Engineer: An exposed phenylalanine sits amid hydrophobic and charged side chains on our target, an ECF-subfamily RNA polymerase sigma-70 factor from Alphaproteobacteria.

The target sequence is: MAIEEHIPALRRYARALVRDGDWADDLVQDCLERGISRFAQFQPGTNLRTWLFTILHNLHCDTLRRQNRRGVHVPIDDWLDNVQTGAEQPRAMHLRDFRRAFRGLPESDQQILLLIGVEGFSYEEVAQVLNVAVGTVKSRLFRARNRLKTRESEMNTPNATPNREGALAT

The starting minibinder, 80 residues long, is: MSELLKKIIAAKNSKEAEEVIENFIKEQRAKGLSLDEIEDLLNETAAEMRAMIKAGDKRASDDSQIDVKLRIRLFLEEQQ

Modelled complex:
Amino acid sequence: MAIEEHIPALRRYARALVRDGDWADDLVQDCLERGISRFAQFQPGTNLRTWLFTILHNLHCDTLRRQNRRGVHVPIDDWLDNVQTGAEQPRAMHLRDFRRAFRGLPESDQQILLLIGVEGFSYEEVAQVLNVAVGTVKSRLFRARNRLKTRESEMNTPNATPNREGALAT
Amino acid sequence: MSELLKKIIAAKNSKEAEEVIENFIKEQRAKGLSLDEIEDLLNETAAEMRAMIKAGDKRASDDSQIDVKLRIRLFLEEQQ
């Protein structure tokens, strides 16, 4: 039956959002158990992938609510002091810099980029998964892409904010 | 244009693009390249794509480049 067909996409999405691989695998397992137990409620002729991703999203929101009761997390990359301002190579792009830029985005931006750009959902399907208006999907996608480009550009610029000795560095 | 980039651009959907990248990584691992060396090759492919965009080649766009880089990064993380 068709649920197994979507496991790779569900796992990829979960692992992209949840940095702890065990939590991501637990999220996918919980999603599959929920989808199987509720499969009689799935309406034949509608989009099963969208339905499963909606279940995953709702379970993820529940997990975030439990985590927020424990405290506020901080962005990862500024606490790793072995991370330099990136390579001094003048090439246009580095996948490690892109990865850091993506991880530094708000989670809502990460979700929209993954659902549209990687998983290939339509705007209407994403609106259903995230339970937002289609116009919200369009505006979030536009902002998420721009924020990602800006963050990636900032990581490719060595010594971007040298507040010492005035502003002699550009 | 590199063979990898040709295949990425020719991919008709997200699944096909993922298979192209996956097969490339497997081929380079079979040749004995480390994940770091493979990442360097993928960086070169991403830079090629950026050059196409700057030259006005409509087979590539800023949005498609973001999507390609996301797929590459996610697959590399799965190989760790």

Analyst: That is target F98, which faces the binder's helix 4. All structures and binding effects here are computed estimates, untested by experiment.

Engineer: Take the binder mutations E39->L, R59->K and R73->F. E39 touches target L95 and R96, loop residue R59 has no steady contact, and R73 lies against target R99.

Analyst: The design is predicted to bind far worse than the start. No reliable pose emerges, so contacts cannot explain why.

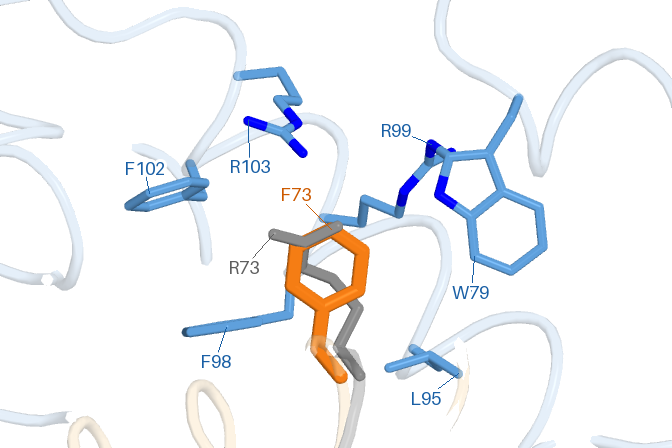
R73->F is shown with the old side chain gray, the new one orange, and target residues including F98, R99 and F102 blue. Only one of the repeated predictions is pictured each time, with dashes for its possible hydrogen bonds; the text counts only contacts that most of the models share.

Engineer: What about D62->P, L70->F and R73->G, all in helix 4? D62 pairs with target K149, and L70 nestles among target F98, F102, L113 and V118.

Analyst: Predicted binding is again far worse, with no dependable pose. Proline and glycine may both destabilize the helix, but their effects aren't isolated.

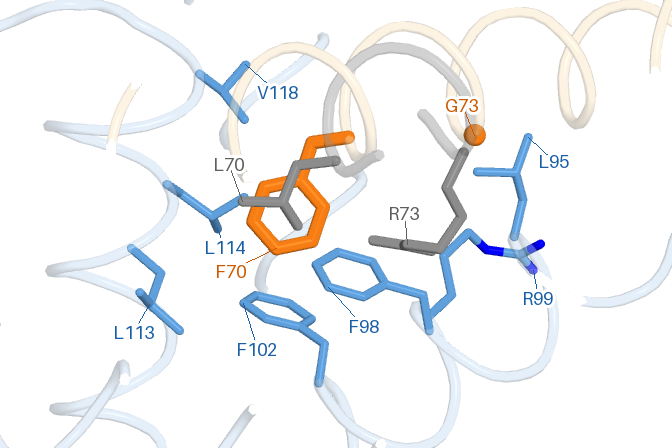
L70->F and R73->G appear with target F98, R99, F102 and V118.

Engineer: And L42->Y, D63->Y and K69->M? L42 grazes target L95, D63 pairs with target R145, and K69 lies along target M93, L95 and F98 while pairing with E152.

Analyst: This design is predicted to bind worse. Its placement is uncertain, though removing two salt bridges could contribute.

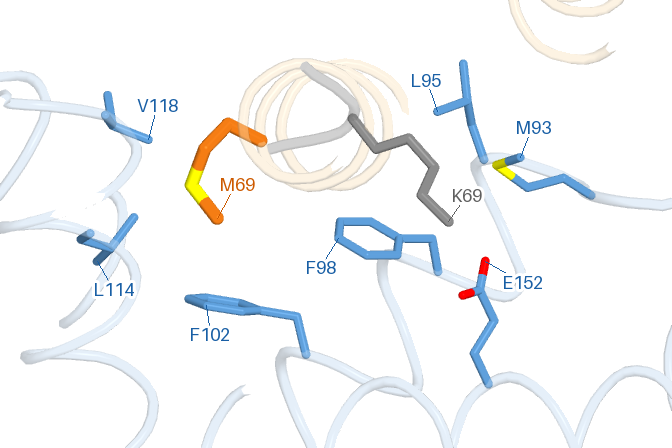
K69->M is laid onto the earlier design's pose, beside target M93, L95, F98 and E152.

Engineer: Suppose those two charged positions take D63->Q and K69->N, along with A46->M in helix 3, where alanine just brushes target M93.

Analyst: That is also predicted to bind worse, so the start remains the incumbent. The pose is unresolved; the same missing charges may matter.

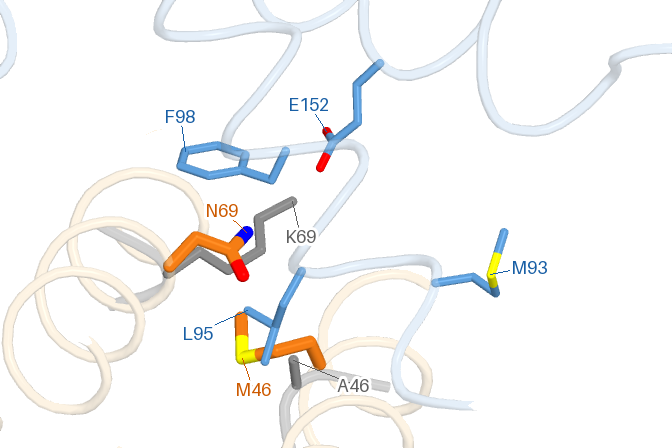
K69->N and A46->M are drawn with target M93, L95, F98 and E152.

Engineer: What does R73->I do alone? The arginine holds its positive charge close to that of target R99.

Analyst: It is predicted to bind far better and becomes the incumbent. I73 contacts target F98, R99 and F102, probably replacing repulsion with hydrophobic packing. Phenylalanine and glycine also remove the charge, so their shapes or companion mutations presumably account for the difference.

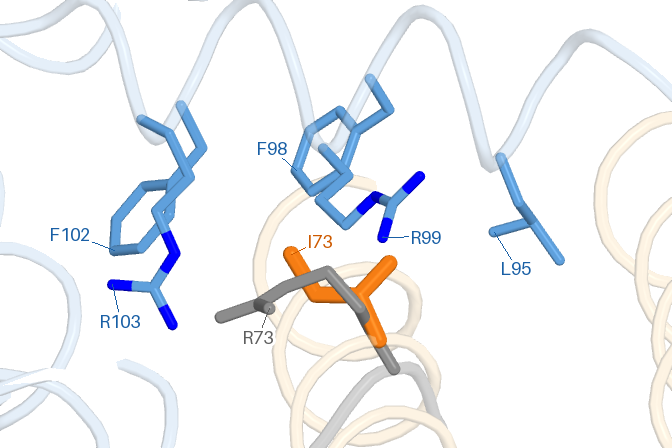
R73->I is shown with target L95, F98, R99 and F102.

Engineer: Keeping I73, consider R71->P. This helix 4 arginine hydrogen-bonds to the backbone of target G117 and touches V118.

Analyst: Binding is predicted to be far worse. P71 still meets target V118, but loses the hydrogen bond and likely strains the helix.

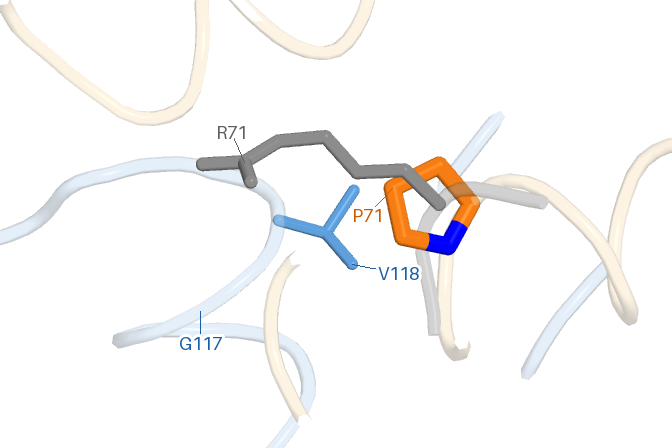
R71->P appears beside target G117 and V118.

Engineer: Next door, I72 rests on target L95. How does I72->M fare?

Analyst: Predicted to bind better, it becomes the incumbent. M72 still touches target L95, which binder I73 now reaches too. Binder F75 meets target R12, and binder E77 regains a salt bridge to target R99. The flexible, unbranched methionine may let the helix settle more snugly.

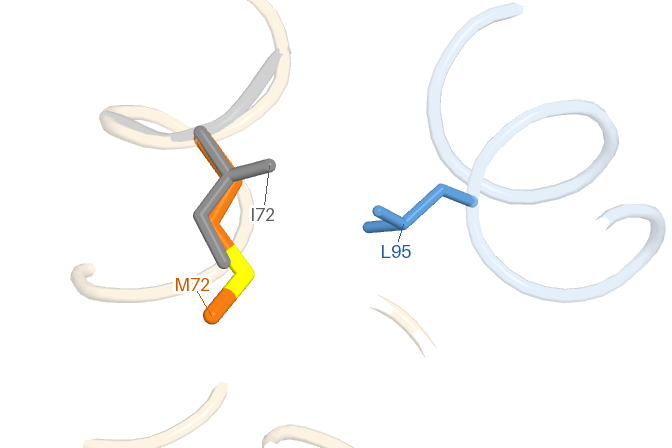
I72->M is drawn with target L95.

Engineer: With M72 retained, what about D67->I? The aspartate sits against target G117.

Analyst: The prediction is worse binding. I67 keeps that contact, but binder L74 and F75 lose target R12, despite polar gains elsewhere. A small polar residue may suit this spot better than a branched hydrophobe.

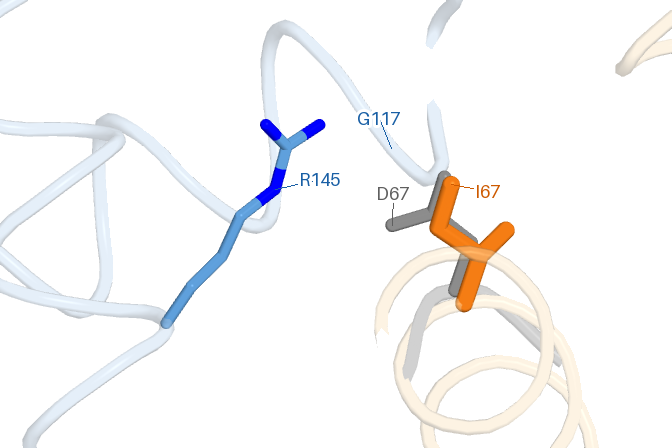
D67->I appears with target G117 and R145.

Engineer: Take D67->P at that same contact, plus D40->K and A46->R, two helix 3 positions with no steady partner in the incumbent.

Analyst: Together they are predicted to bind far worse. R46 hydrogen-bonds to the target's A92 to H94 backbone and pairs with E152, yet binder D63 loses target R145. Proline in helix 4 could outweigh the gains, though it isn't examined alone.

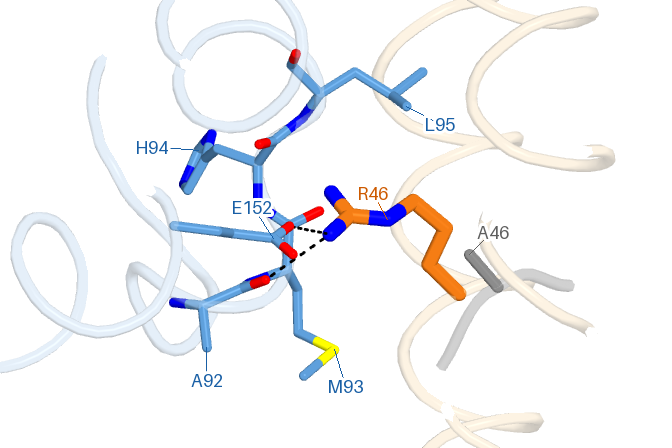
A46->R is shown with target A92, M93, H94, L95 and E152.

Engineer: In helix 2, S14 hydrogen-bonds to the backbone of target V118. What happens with S14->P?

Analyst: It is predicted to bind about as well, and the incumbent stays. P14 touches target G120 instead, perhaps an even exchange.

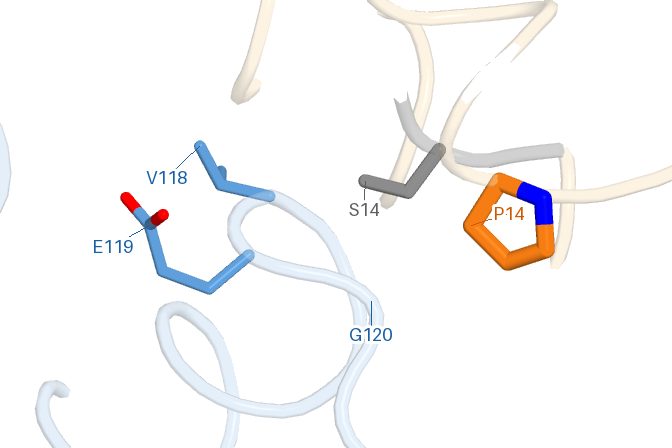
S14->P is drawn beside target V118, E119 and G120.

Engineer: How about N43->E, M72->I and E78->V? N43 hydrogen-bonds to target L95's backbone, M72 touches that same leucine, and E78 skims target R12.

Analyst: This combination is predicted to bind worse. E43 keeps the hydrogen bond, I72 still meets target L95, and V78 has no steady partner. Undoing the methionine mutation plausibly explains some of the loss.

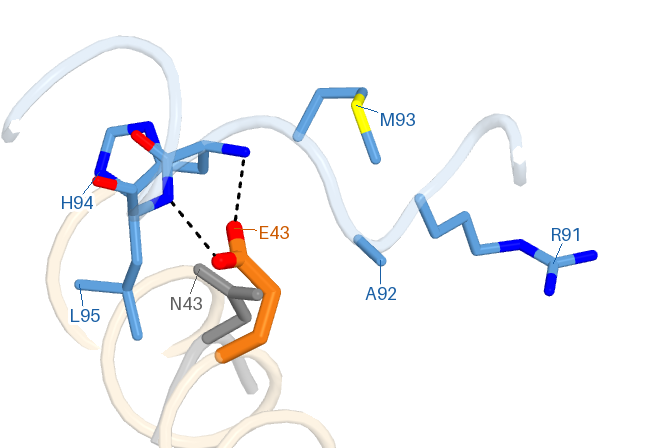
N43->E appears with target A92, H94 and L95.

Engineer: Consider E18->N, I66->W and E77->Q. E18 pairs with target R12, I66 touches target R145, L148 and K149, and E77 pairs with target R99 and R103.

Analyst: The design is predicted to bind better, and all three mutations enter the incumbent. W66 keeps isoleucine's partners and adds target F98 and E152. N18 hydrogen-bonds to target V118's backbone, and Q77 to target R103 and the R15 backbone. Broader packing and new hydrogen bonds may repay the lost salt bridges, but the credit cannot be divided.

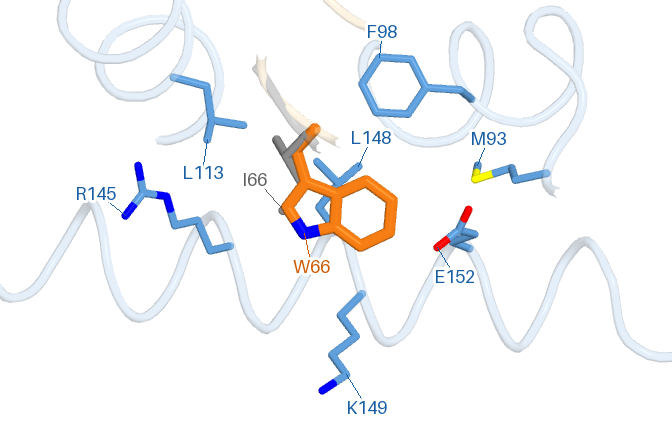
I66->W is shown among target F98, R145, L148, K149 and E152.

Engineer: On that background, what of L70->Y? The leucine touches target F98, F102, L113, L114 and V118.

Analyst: Far worse binding is predicted. Y70 trades target L114 for L148, and binder E39 and E78 lose salt bridges. This hydrophobic pocket probably accommodates a larger ring and its hydroxyl poorly.

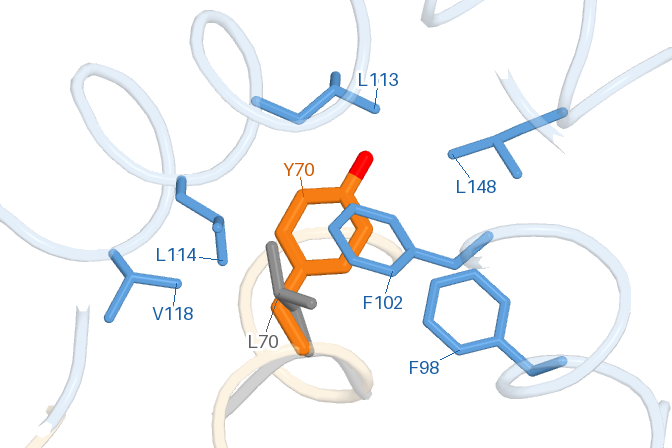
L70->Y appears among target F98, F102, L113, L114, V118 and L148.

Engineer: And F75->W, where the helix 4 phenylalanine leans on target R12?

Analyst: Predicted binding is essentially unchanged, so F75 stays. W75 keeps target R12 and adds V118, while binder R71 loses that valine, possibly cancelling the gain.

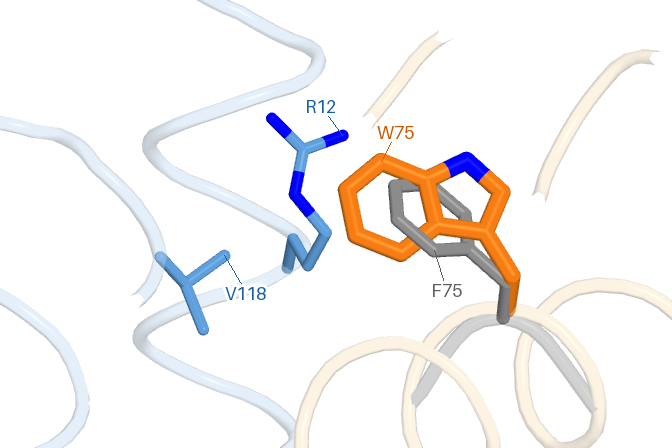
F75->W is drawn with target R12 and V118.

Engineer: Its neighbor L76 makes only glancing contact with target L95 and R99. What does L76->Y do?

Analyst: That design is predicted to bind far worse. The binder shifts, with Y76 against target R12, A16, L114 and V118 and hydrogen-bonded to E119. Binder E39, L42 and N43 lose interactions, suggesting that accommodating tyrosine costs helix 3 its hold.

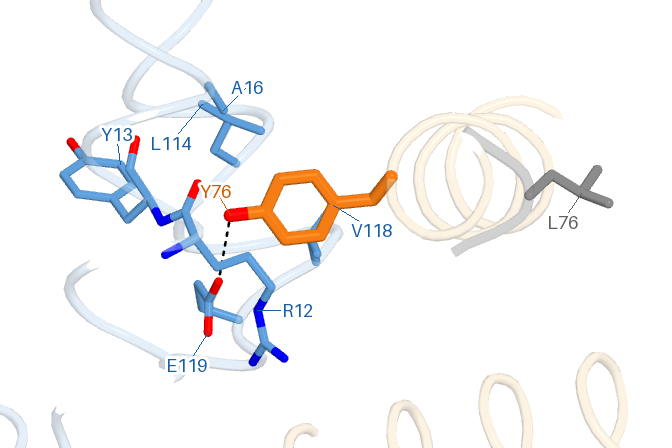
L76->Y is shown near target R12, A16, V118 and E119, with the old binder laid onto the new pose.

Engineer: What if F75->W, beside target R12, comes with N18->P and K69->I? N18 bonds to target V118's backbone. K69 bonds to target M93's backbone, touches L95 and F98, and pairs with E152.

Analyst: They are predicted to bind far worse. P18 only grazes the target, I69 retains just target F98, and W75 has no steady contact. Losing the polar anchors at 18 and 69 is a likely cause.

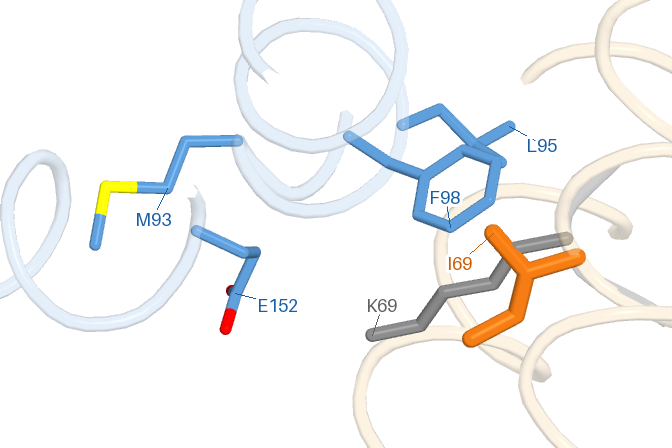
K69->I appears with target M93, L95, F98 and E152.

Engineer: Which design comes out best overall?

Analyst: The one carrying E18->N, I66->W, I72->M, R73->I and E77->Q, which is predicted to bind far better than the start, with a confidently modeled interface.

Its sequence is: MSELLKKIIAAKNSKEANEVIENFIKEQRAKGLSLDEIEDLLNETAAEMRAMIKAGDKRASDDSQWDVKLRMILFLQEQQ

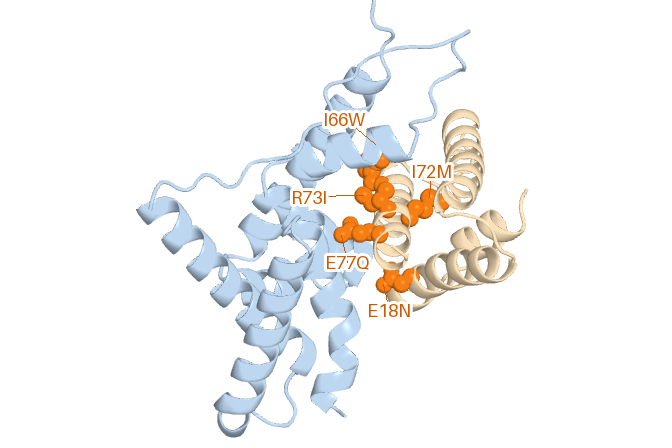
The whole final complex shows the target in pale blue and the binder in pale orange, with side chains that differ from the start as orange spheres.

Engineer: So what does this target want from a binder?

Analyst: The predictions favor a hydrophobic face on helix 4 covering target L95, F98, F102 and V118: leucine at 70, methionine at 72 and isoleucine at 73. Tryptophan at 66 is favored as part of a set with the neutral hydrogen-bonders N18 and Q77. Around that core, binder D62, D63 and K69 supply complementary charges, while N43 and R71 bond to the target's backbone.

They disfavor a positive charge at 73, tyrosine at 70 or 76, isoleucine at 67 and proline in helix 4. Every design replacing K69 is also predicted to bind worse, though always alongside other mutations.